# Nanobody candidates against the arginine-lined face of UPF0102 protein NDR86_10420

## The site and the starting interface

The target was UPF0102 protein NDR86_10420 from Nocardia, and the binder was a nanobody. The site posed a mixed chemical problem. One helical face carried a greasy patch beside a row of arginines, and a nearby strand ran into a loop whose backbone was open to pairing. A binder had to bury nonpolar surface, answer several positive charges and line up its own backbone, all at once.

Nothing here was tested for binding: the structures and the effects of every swap were computed by a structure prediction model.

Target sequence: MADKLALGAFGERLAARHLRAAGMRIVDRNWRCRYGELDLIARDAAVTAFVEVKTRTGLSFGRPAEAVTRAKQQRIRRLALLWLAEHPGPRRRIRFDVVSVLVLPDRPAVVEHLEAVF

Starting nanobody sequence: QVQLQQSGGGLVQAGGSLRLSCAASGRTSEIHEMGWFRQAPGKEREFVGGINLRFSALTYADSVRGRFTISRDDAKATVYLQMNSLKPEDTAVYYCATAGSDADFDLPEGADIWGQGTQVTVSS

Computed backbone of the complex, before any changes:
């Protein structure tokens, strides 16, 4: 059985592919500080998107993707401010996205991108 | 050390089908990703599709989704690309590639080992 960490890392690579295909550039991944971590940070000319990646397998088939809890949302907002303080540059809108990745054996992975979900 | 041997390809009319294969030899137990890229004249090499062998997870470029299918034969360390409903814009040299690392395999820079390439030509 695949390691949960390895599955999550694979899901993040699929999410990054999706974001690049949508015309965004991945500017950071798995950024960490003493208060937590951010999964993916992507950018285009107008937007800096902070992207939470949720990866699940066929074992969870039929269950809805878990929503990002209110507590997690607030943590992500705080971490985004810290990231922005360390990465000054031209002003862009801030967006908080979720990418859900369903990994299915012998079928195409299903990627769902929910823009601006909080 | 891994070596890739491609077979298949050729000339086909639009709407037709072709099957490509890519056989790996050598230290194949370290391969995590296998798949195909293609390069049309004057264009950059682009990802077509692949399989992550740890999770049996398939990925396809949007331009081929629904028309191309990847399958594998683990006993032969071989991956197949079934190409259906071919269009003239599918004309390219197709390259098999592998990766044994956690790089982004959908990018050419993420691939470690490349096959020799095979021409696919789709006439209108």
């Amino acid at each position: 059985m695949a390691d949960k960490l390895a599955l999550g890392a694979f899901g993040e690579r699929l999410a990054a592919r999706h974001l690049r295909a949508a015309g965004m550039r991945i500017v950071d991944r798995n950024w960490r500080c003493r208060y937590g971590e951010l999964d993916l940070i992507a950018r285009d000319a107008a937007v800096t998107a902070f992207v939470e990646v949720k990866t699940r397998t066929g074992l969870s088939f039929g269950r809805p993707a878990e929503a990002v809890t209110r507590a997690k949302q607030q943590r992500i907002r705080r971490l985004a401010l810290l990231w922005l303080a360390e990465h000054p540059g031209p002003r862009r809108r801030i967006r908080f996205d979720v990418v859900s990745v369903l990994v299915l054996p012998d079928r195409p992975a299903v990627v769902e991108h929910l823009e601006a979900v909080f | 050390q891994v070596q890739l041997q491609q077979s298949g390809g050729g000339l086909v009319q639009a709407g037709g089908s072709l099957r490509l294969s890519c056989a790996a030899s050598g230290r194949t137990s370290e391969i995590h990703e296998m798949g195909w890229f293609r390069q049309a004249p004057g264009k950059e090499r682009e990802f077509v599709g692949g399989i992550n062998l740890r999770f049996s997870a398939l990925t396809y470029a949007d331009s081929v989704r629904g028309r191309f299918t990847i399958s594998r034969d683990d006993a032969k360390a071989t991956v197949y690309l079934q190409m259906n409903s071919l269009k003239p814009e599918d004309t390219a040299v197709y390259y098999c590639a592998t990766a044994g690392s956690d790089a982004d395999f959908d990018l050419p820079e993420g691939a470690d080992i490349w096959g020799q390439g095979t021409q696919v030509t789709v006439s209108s």

Residues are numbered sequentially along each chain, not by an antibody scheme. In the starting model, CDR2 covered the greasy patch and paired with the target's 105–109 loop, while CDR3 supplied acids to the arginines.

## The helix face: CDR2 tip and CDR3 acids

The first candidate combined Arg54→Phe in CDR2 with Asp102→Tyr and Leu107→Trp in CDR3. Binder Arg54 made only slight contact with target Ala6, Asp102 formed a salt bridge with target Arg13, and Leu107 lay against target Arg20. Predicted binding was greatly reduced, and the running best stayed in place. The model could not settle on a placement for this variant. Losing the negative charge opposite Arg13 is a likely contributor, though the three swaps cannot be separated.

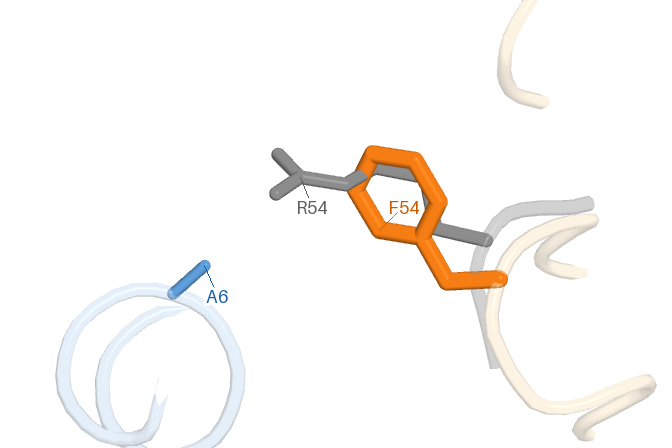
Arg54→Phe, with the variant laid onto the earlier design's pose: old side chain gray, new one orange, target Ala6 blue. Throughout, dashed lines are the polar contacts of just the one model drawn; the text goes by what most predictions agree on, which may be fewer bonds.

The next candidate paired Asn52→Glu in CDR2 with Asp104→Glu in CDR3. Asn52 rested on target Phe10, and Asp104 bridged target Arg20 and Arg29. Computed binding went down sharply, so neither swap was kept. Yet Glu52 still met Phe10, and Glu104 kept both salt bridges. The visible loss was next door, where binder Phe55 no longer packed against Phe10. Glu104 is one carbon longer than Asp, which may have shifted the fit, but the contacts do not fully explain so large a drop.

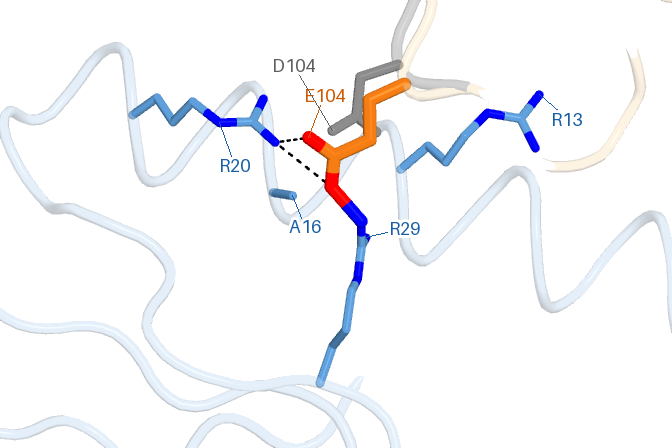
Asp104→Glu, with target Arg13, Ala16, Arg20 and Arg29.

## The CDR2 edge: greasy patch and backbone pairing

Phe55→Met and Leu58→Pro came next, both in CDR2. Phe55 filled the greasy patch formed by target Ala6, Leu7 and Phe10. Leu58 packed on target Asp106 and Arg107, and its backbone hydrogen-bonded with the backbone of target Arg107 and Ala109. The model expected far weaker binding, and the running best was unchanged. No reliable pose emerged. Proline is poorly suited to a position that pairs through its backbone, and methionine gives up the aromatic ring; either could have contributed.

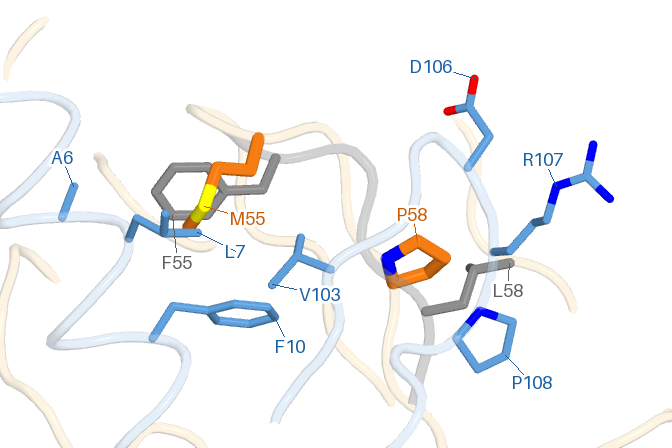
Phe55→Met and Leu58→Pro, with target Ala6, Leu7, Phe10, Val103, Asp106, Arg107 and Pro108.

Another candidate carried Thr59→Ala in CDR2 with Asp104→Gly and Asp106→Leu in CDR3. Thr59 packed on target Arg17, Asp104 bridged Arg20 and Arg29, and binder Asp106 packed on Arg17 while forming a salt bridge with Arg20. Predicted binding fell by a large margin, and the swaps were dropped. The predicted complex lost its definition. Two acids had gone from a surface rich in arginine, which probably left its positive charge unanswered.

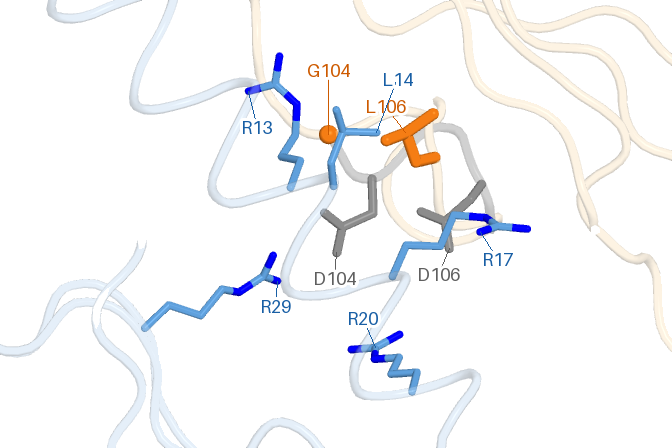
Asp106→Leu and Asp104→Gly, with target Arg13, Leu14, Arg17, Arg20 and Arg29.

Leu58→Tyr was then combined with Asp104→Leu and Leu107→Ile. The original residues were the CDR2 pairing position, the acid facing Arg20 and Arg29, and the leucine lying on Arg20. Computed binding was again much reduced, leaving the running best as it was. The binder had no dependable placement from which to read new contacts. A neutral Leu104 cannot form the salt bridges of Asp104, a plausible part of the cause; the roles of Tyr58 and Ile107 remained unresolved.

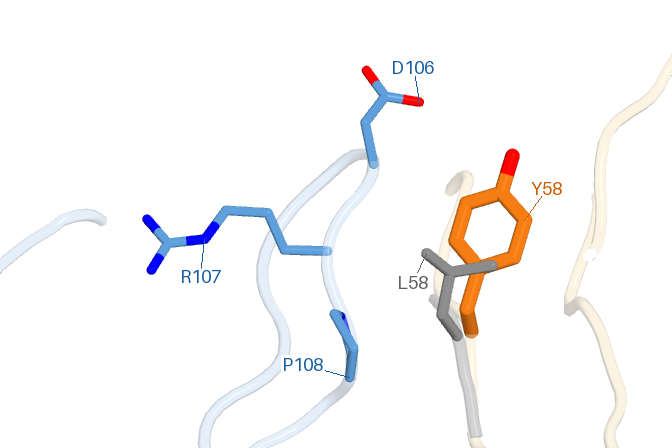
Leu58→Tyr, with target Asp106, Arg107 and Pro108.

The following candidate held Ala57→Leu, Leu58→Val and Leu107→Ile. Small Ala57 sat against target Phe10, between the greasy patch and the paired loop; Leu58 and Leu107 had the contacts already described. The prediction was much poorer binding, and nothing was carried forward. The model offered no trustworthy arrangement. Leu57 is considerably bulkier than alanine and may have crowded Phe10, but the other two swaps could also have mattered.

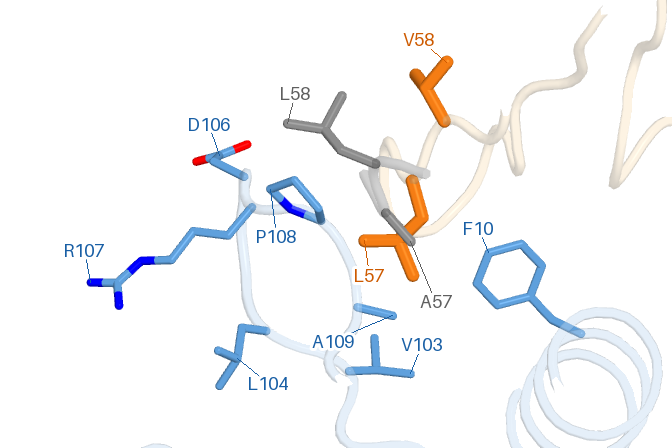
Ala57→Leu and Leu58→Val, with target Phe10, Val103, Leu104, Asp106, Arg107, Pro108 and Ala109.

Phe55→Val and Leu58→Tyr formed a CDR2-only candidate. They replaced the ring on Ala6, Leu7 and Phe10, and the side chain beside target Asp106 and Arg107. Predicted binding dropped heavily, so the earlier design remained the reference. Its pose could not be trusted either. Valine is nonpolar but much smaller than phenylalanine, so it would probably cover less of the patch; Tyr58's share is unknown.

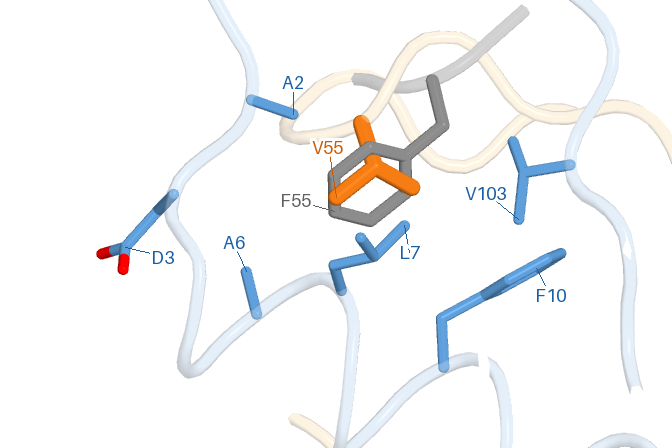
Phe55→Val, with target Ala2, Asp3, Ala6, Leu7, Phe10 and Val103.

## CDR1, and the loop-facing serine

Glu30→Asp and Glu33→Gln in CDR1 were joined by Ser101→Pro in CDR3. Glu33 formed a salt bridge with target Arg13, while Glu30 and Ser101 had no steady target contact. Predicted binding was essentially unchanged, and the running best was retained. Gln33 lost the salt bridge, as expected for a neutral side chain. Pro101 brushed Arg13, and the backbone of binder Asp102 gained a hydrogen bond to that same arginine, which may have offset the loss.

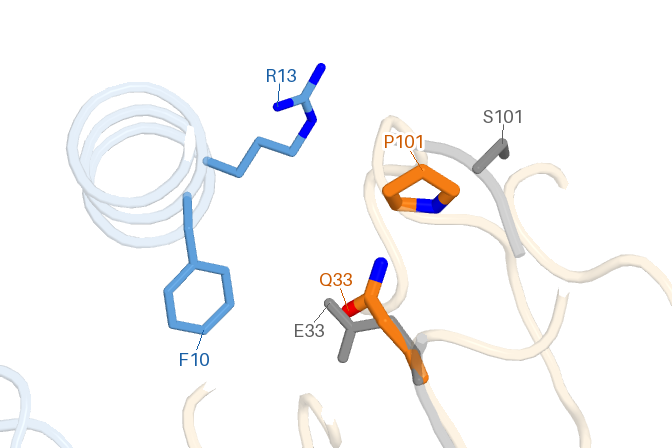
Glu33→Gln and Ser101→Pro, with target Phe10 and Arg13.

Ser56→Ala in CDR2 was tried with Leu107→Asn in CDR3. Ser56 packed on target Pro105 and shared a backbone-to-backbone hydrogen bond with target Asp106; Leu107 lay on Arg20. Computed binding went down by a wide margin, and both swaps were discarded. The model found no stable answer for the complex. Asn107 replaced a greasy side chain with a polar one, which may have weakened its packing, but the contacts cannot assign the loss to either swap.

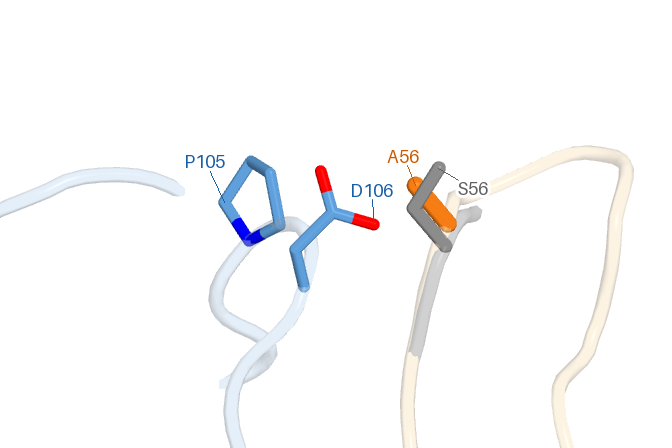
Ser56→Ala, with target Pro105 and Asp106.

## Position 58 and the Arg13 contact

Leu58→Thr in CDR2 was combined with Gly100→Leu and Gly110→Asn in CDR3. Leu58 packed on target Asp106 and Arg107 and paired with the loop backbone; neither glycine had a steady target contact. Predicted binding was improved, and all three swaps entered the running best. Thr58 kept the backbone pairing with Arg107 and Ala109, and its side chain added a hydrogen bond to the backbone of Arg107. Binder Asp102 now packed on Arg13 too, while Glu33 lost its salt bridge there. A small polar side chain plausibly suits this exposed backbone, but Leu100 and Asn110, still without steady target contacts, may also have helped.

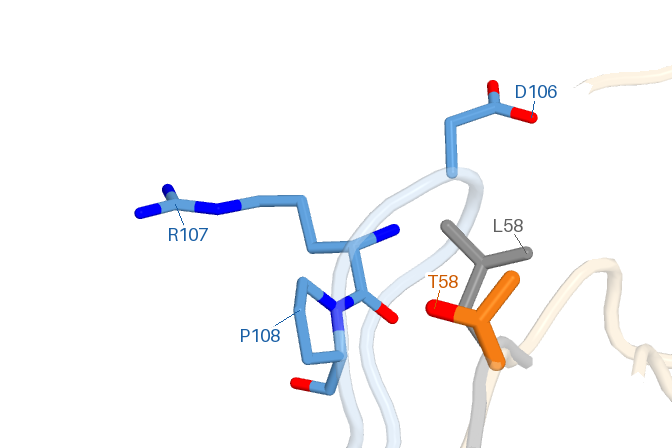
Leu58→Thr, with target Asp106, Arg107 and Pro108.

From this new running best, Asp102→Gly and Leu107→Ser were made in CDR3. Asp102 both packed on and formed a salt bridge with target Arg13, and Leu107 packed on Arg20. The model predicted a severe loss of binding, and neither swap was adopted. The placement became uncertain. Glycine removed the charge and the side chain that had met Arg13, a likely contributor alongside the unseparated effect of Ser107.

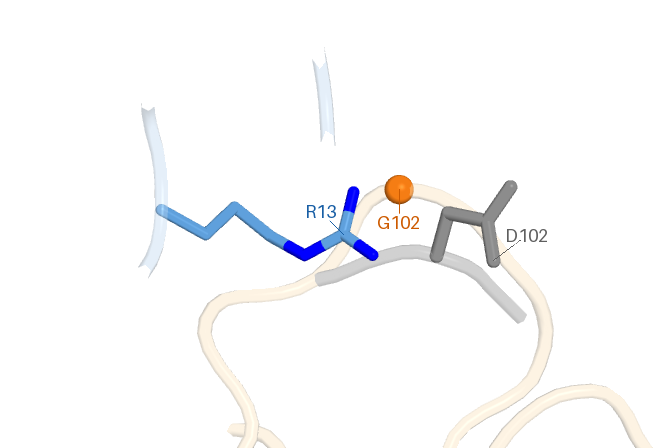
Asp102→Gly, with target Arg13.

The next candidate contained Phe55→Glu in CDR2, with Asp102→Phe and Ala103→Glu in CDR3. Phe55 covered the greasy patch, Asp102 held Arg13, and Ala103 grazed that arginine. Predicted binding was strongly reduced, leaving the running best intact. No consistent interface was recovered. Glu55 would place a charge against nonpolar surface, probably an unfavorable exchange; the added acid at 103 did not make up for the combined changes.

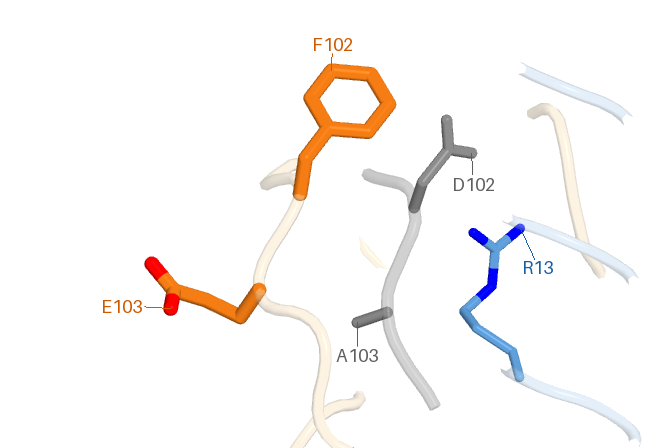
Asp102→Phe and Ala103→Glu, with the variant laid onto the earlier design's pose and target Arg13 drawn.

Phe55→Gly was then paired with Asp104→Arg. The phenylalanine still covered Ala6, Leu7 and Phe10, while Asp104 packed on Arg20 and bridged both Arg20 and Arg29. Computed binding went down drastically, and the swaps were not kept. The interface could not be modelled with confidence. Arg104 would face target arginines with like charge, and Gly55 has no side chain to fill the patch; both are plausible causes.

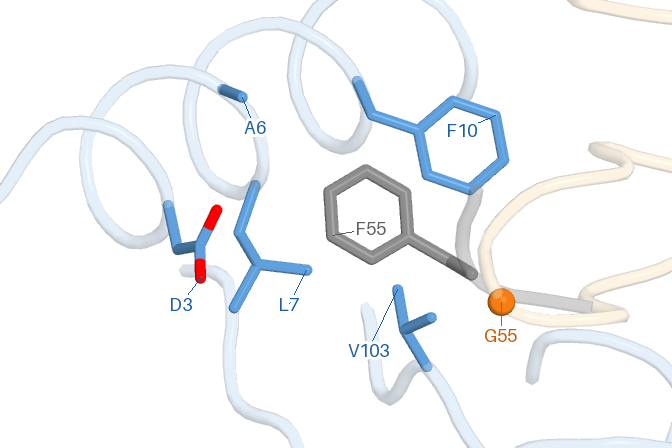
Phe55→Gly, with the variant laid onto the earlier design's pose and target Asp3, Ala6, Leu7, Phe10 and Val103 drawn.

Glu33→Arg in CDR1 and Arg54→Pro in CDR2 were tested together. In the running best, Glu33 only grazed target Phe10, while Arg54 formed a salt bridge with target Asp3. The expected binding was far poorer, so the reference did not change. The pose was no longer well determined. Pro54 cannot replace Arg54's positive charge, and Arg33 might repel nearby Arg13, but the pair leaves their shares open.

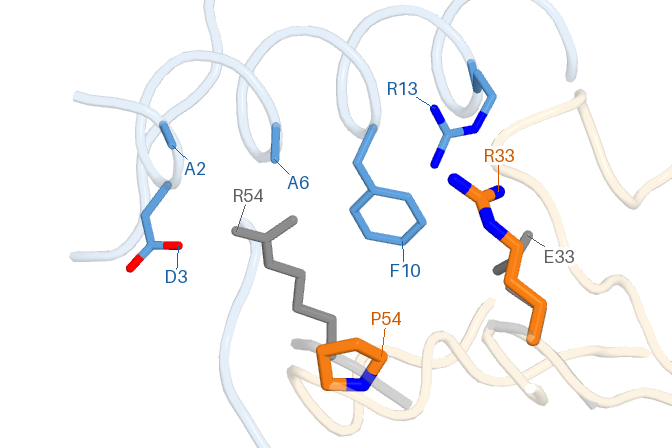
Arg54→Pro and Glu33→Arg, with the variant laid onto the earlier design's pose and target Ala2, Asp3, Ala6, Phe10 and Arg13 drawn.

## The turn at 53–56 and the adjoining CDR3 side chains

Leu53→Arg and Ser56→Gly were introduced in CDR2. Leu53 had no steady target contact, and Ser56 shared a backbone-to-backbone hydrogen bond with target Asp106. Predicted binding was improved, and both swaps were carried forward. Gly56 preserved that hydrogen bond, while Arg53 still made no steady contact. Elsewhere, binder Phe55 reached target Val103, and framework Arg72 formed a salt bridge with target Asp106. These added nonpolar and charged contacts may account for the gain, though neither swap can claim it alone.

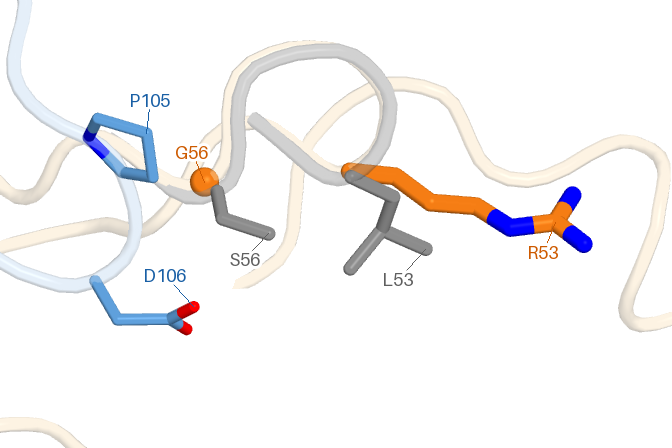
Ser56→Gly and Leu53→Arg, with target Pro105 and Asp106.

Starting from that design, a candidate took Gly56→Thr in CDR2 and Asp106→Trp and Leu107→Val in CDR3. Gly56 paired with the backbone of target Asp106; binder Asp106 packed on Arg17 and bridged Arg20; Leu107 rested on Arg20. Predicted binding was heavily reduced, and the running best stood. The model gave no secure pose. Trp106 lacks the negative charge that met Arg20, a probable contributor, while the effects of Thr56 and Val107 could not be isolated.

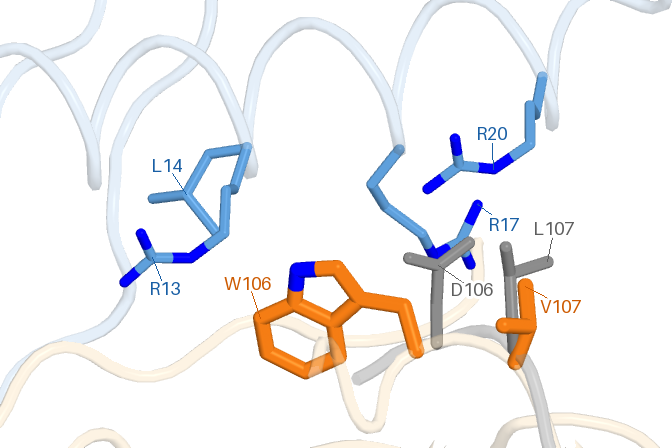
Asp106→Trp and Leu107→Val, with the variant laid onto the earlier design's pose and target Arg13, Leu14, Arg17 and Arg20 drawn.

## The final complex

The best design overall was the one carrying Leu53→Arg, Ser56→Gly, Leu58→Thr, Gly100→Leu and Gly110→Asn. Its predicted binding was far better than the starting design's, with a confidently modelled interface.

Final nanobody sequence: QVQLQQSGGGLVQAGGSLRLSCAASGRTSEIHEMGWFRQAPGKEREFVGGINRRFGATTYADSVRGRFTISRDDAKATVYLQMNSLKPEDTAVYYCATALSDADFDLPENADIWGQGTQVTVSS

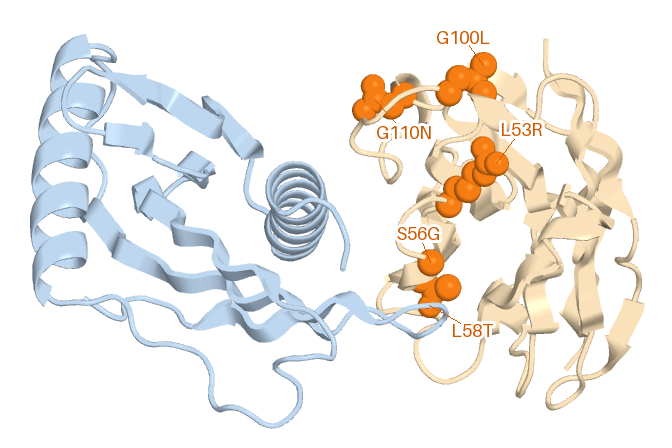
The whole final complex, with the target pale blue, the binder pale orange, and the side chains that differ from the start shown as orange spheres.

## What this target wants from a binder

The predictions favored three kinds of contact. At binder position 55, a large aromatic side chain suited the patch of Ala6, Leu7, Phe10 and, in the final design, Val103. Met, Val, Glu and Gly all appeared in much poorer candidates, though always beside other swaps.

Acids at 102, 104 and 106 answered Arg13, Arg20 and Arg29. Neutral replacements at all three, and arginine at 104, came with large predicted losses. Even Glu104, which kept its salt bridges, was in a poor candidate, so Asp is the safer choice there. Glu33 seemed less critical: its salt bridge was absent both from a candidate with unchanged predicted binding and from the improved designs.

Along the 105–109 loop, backbone pairing at 56 and 58 was the common thread. Gly56 and Thr58 were present in the best design, while Pro, Tyr and Val at 58, and Ala and Thr at 56, arrived in losing combinations. Leu107 is best left alone for now: polar, branched and aromatic replacements all sat in poor candidates, but none was tried by itself. The main things to avoid are charge or lost bulk at 55, lost acids opposite the arginines, and proline where the backbone must pair.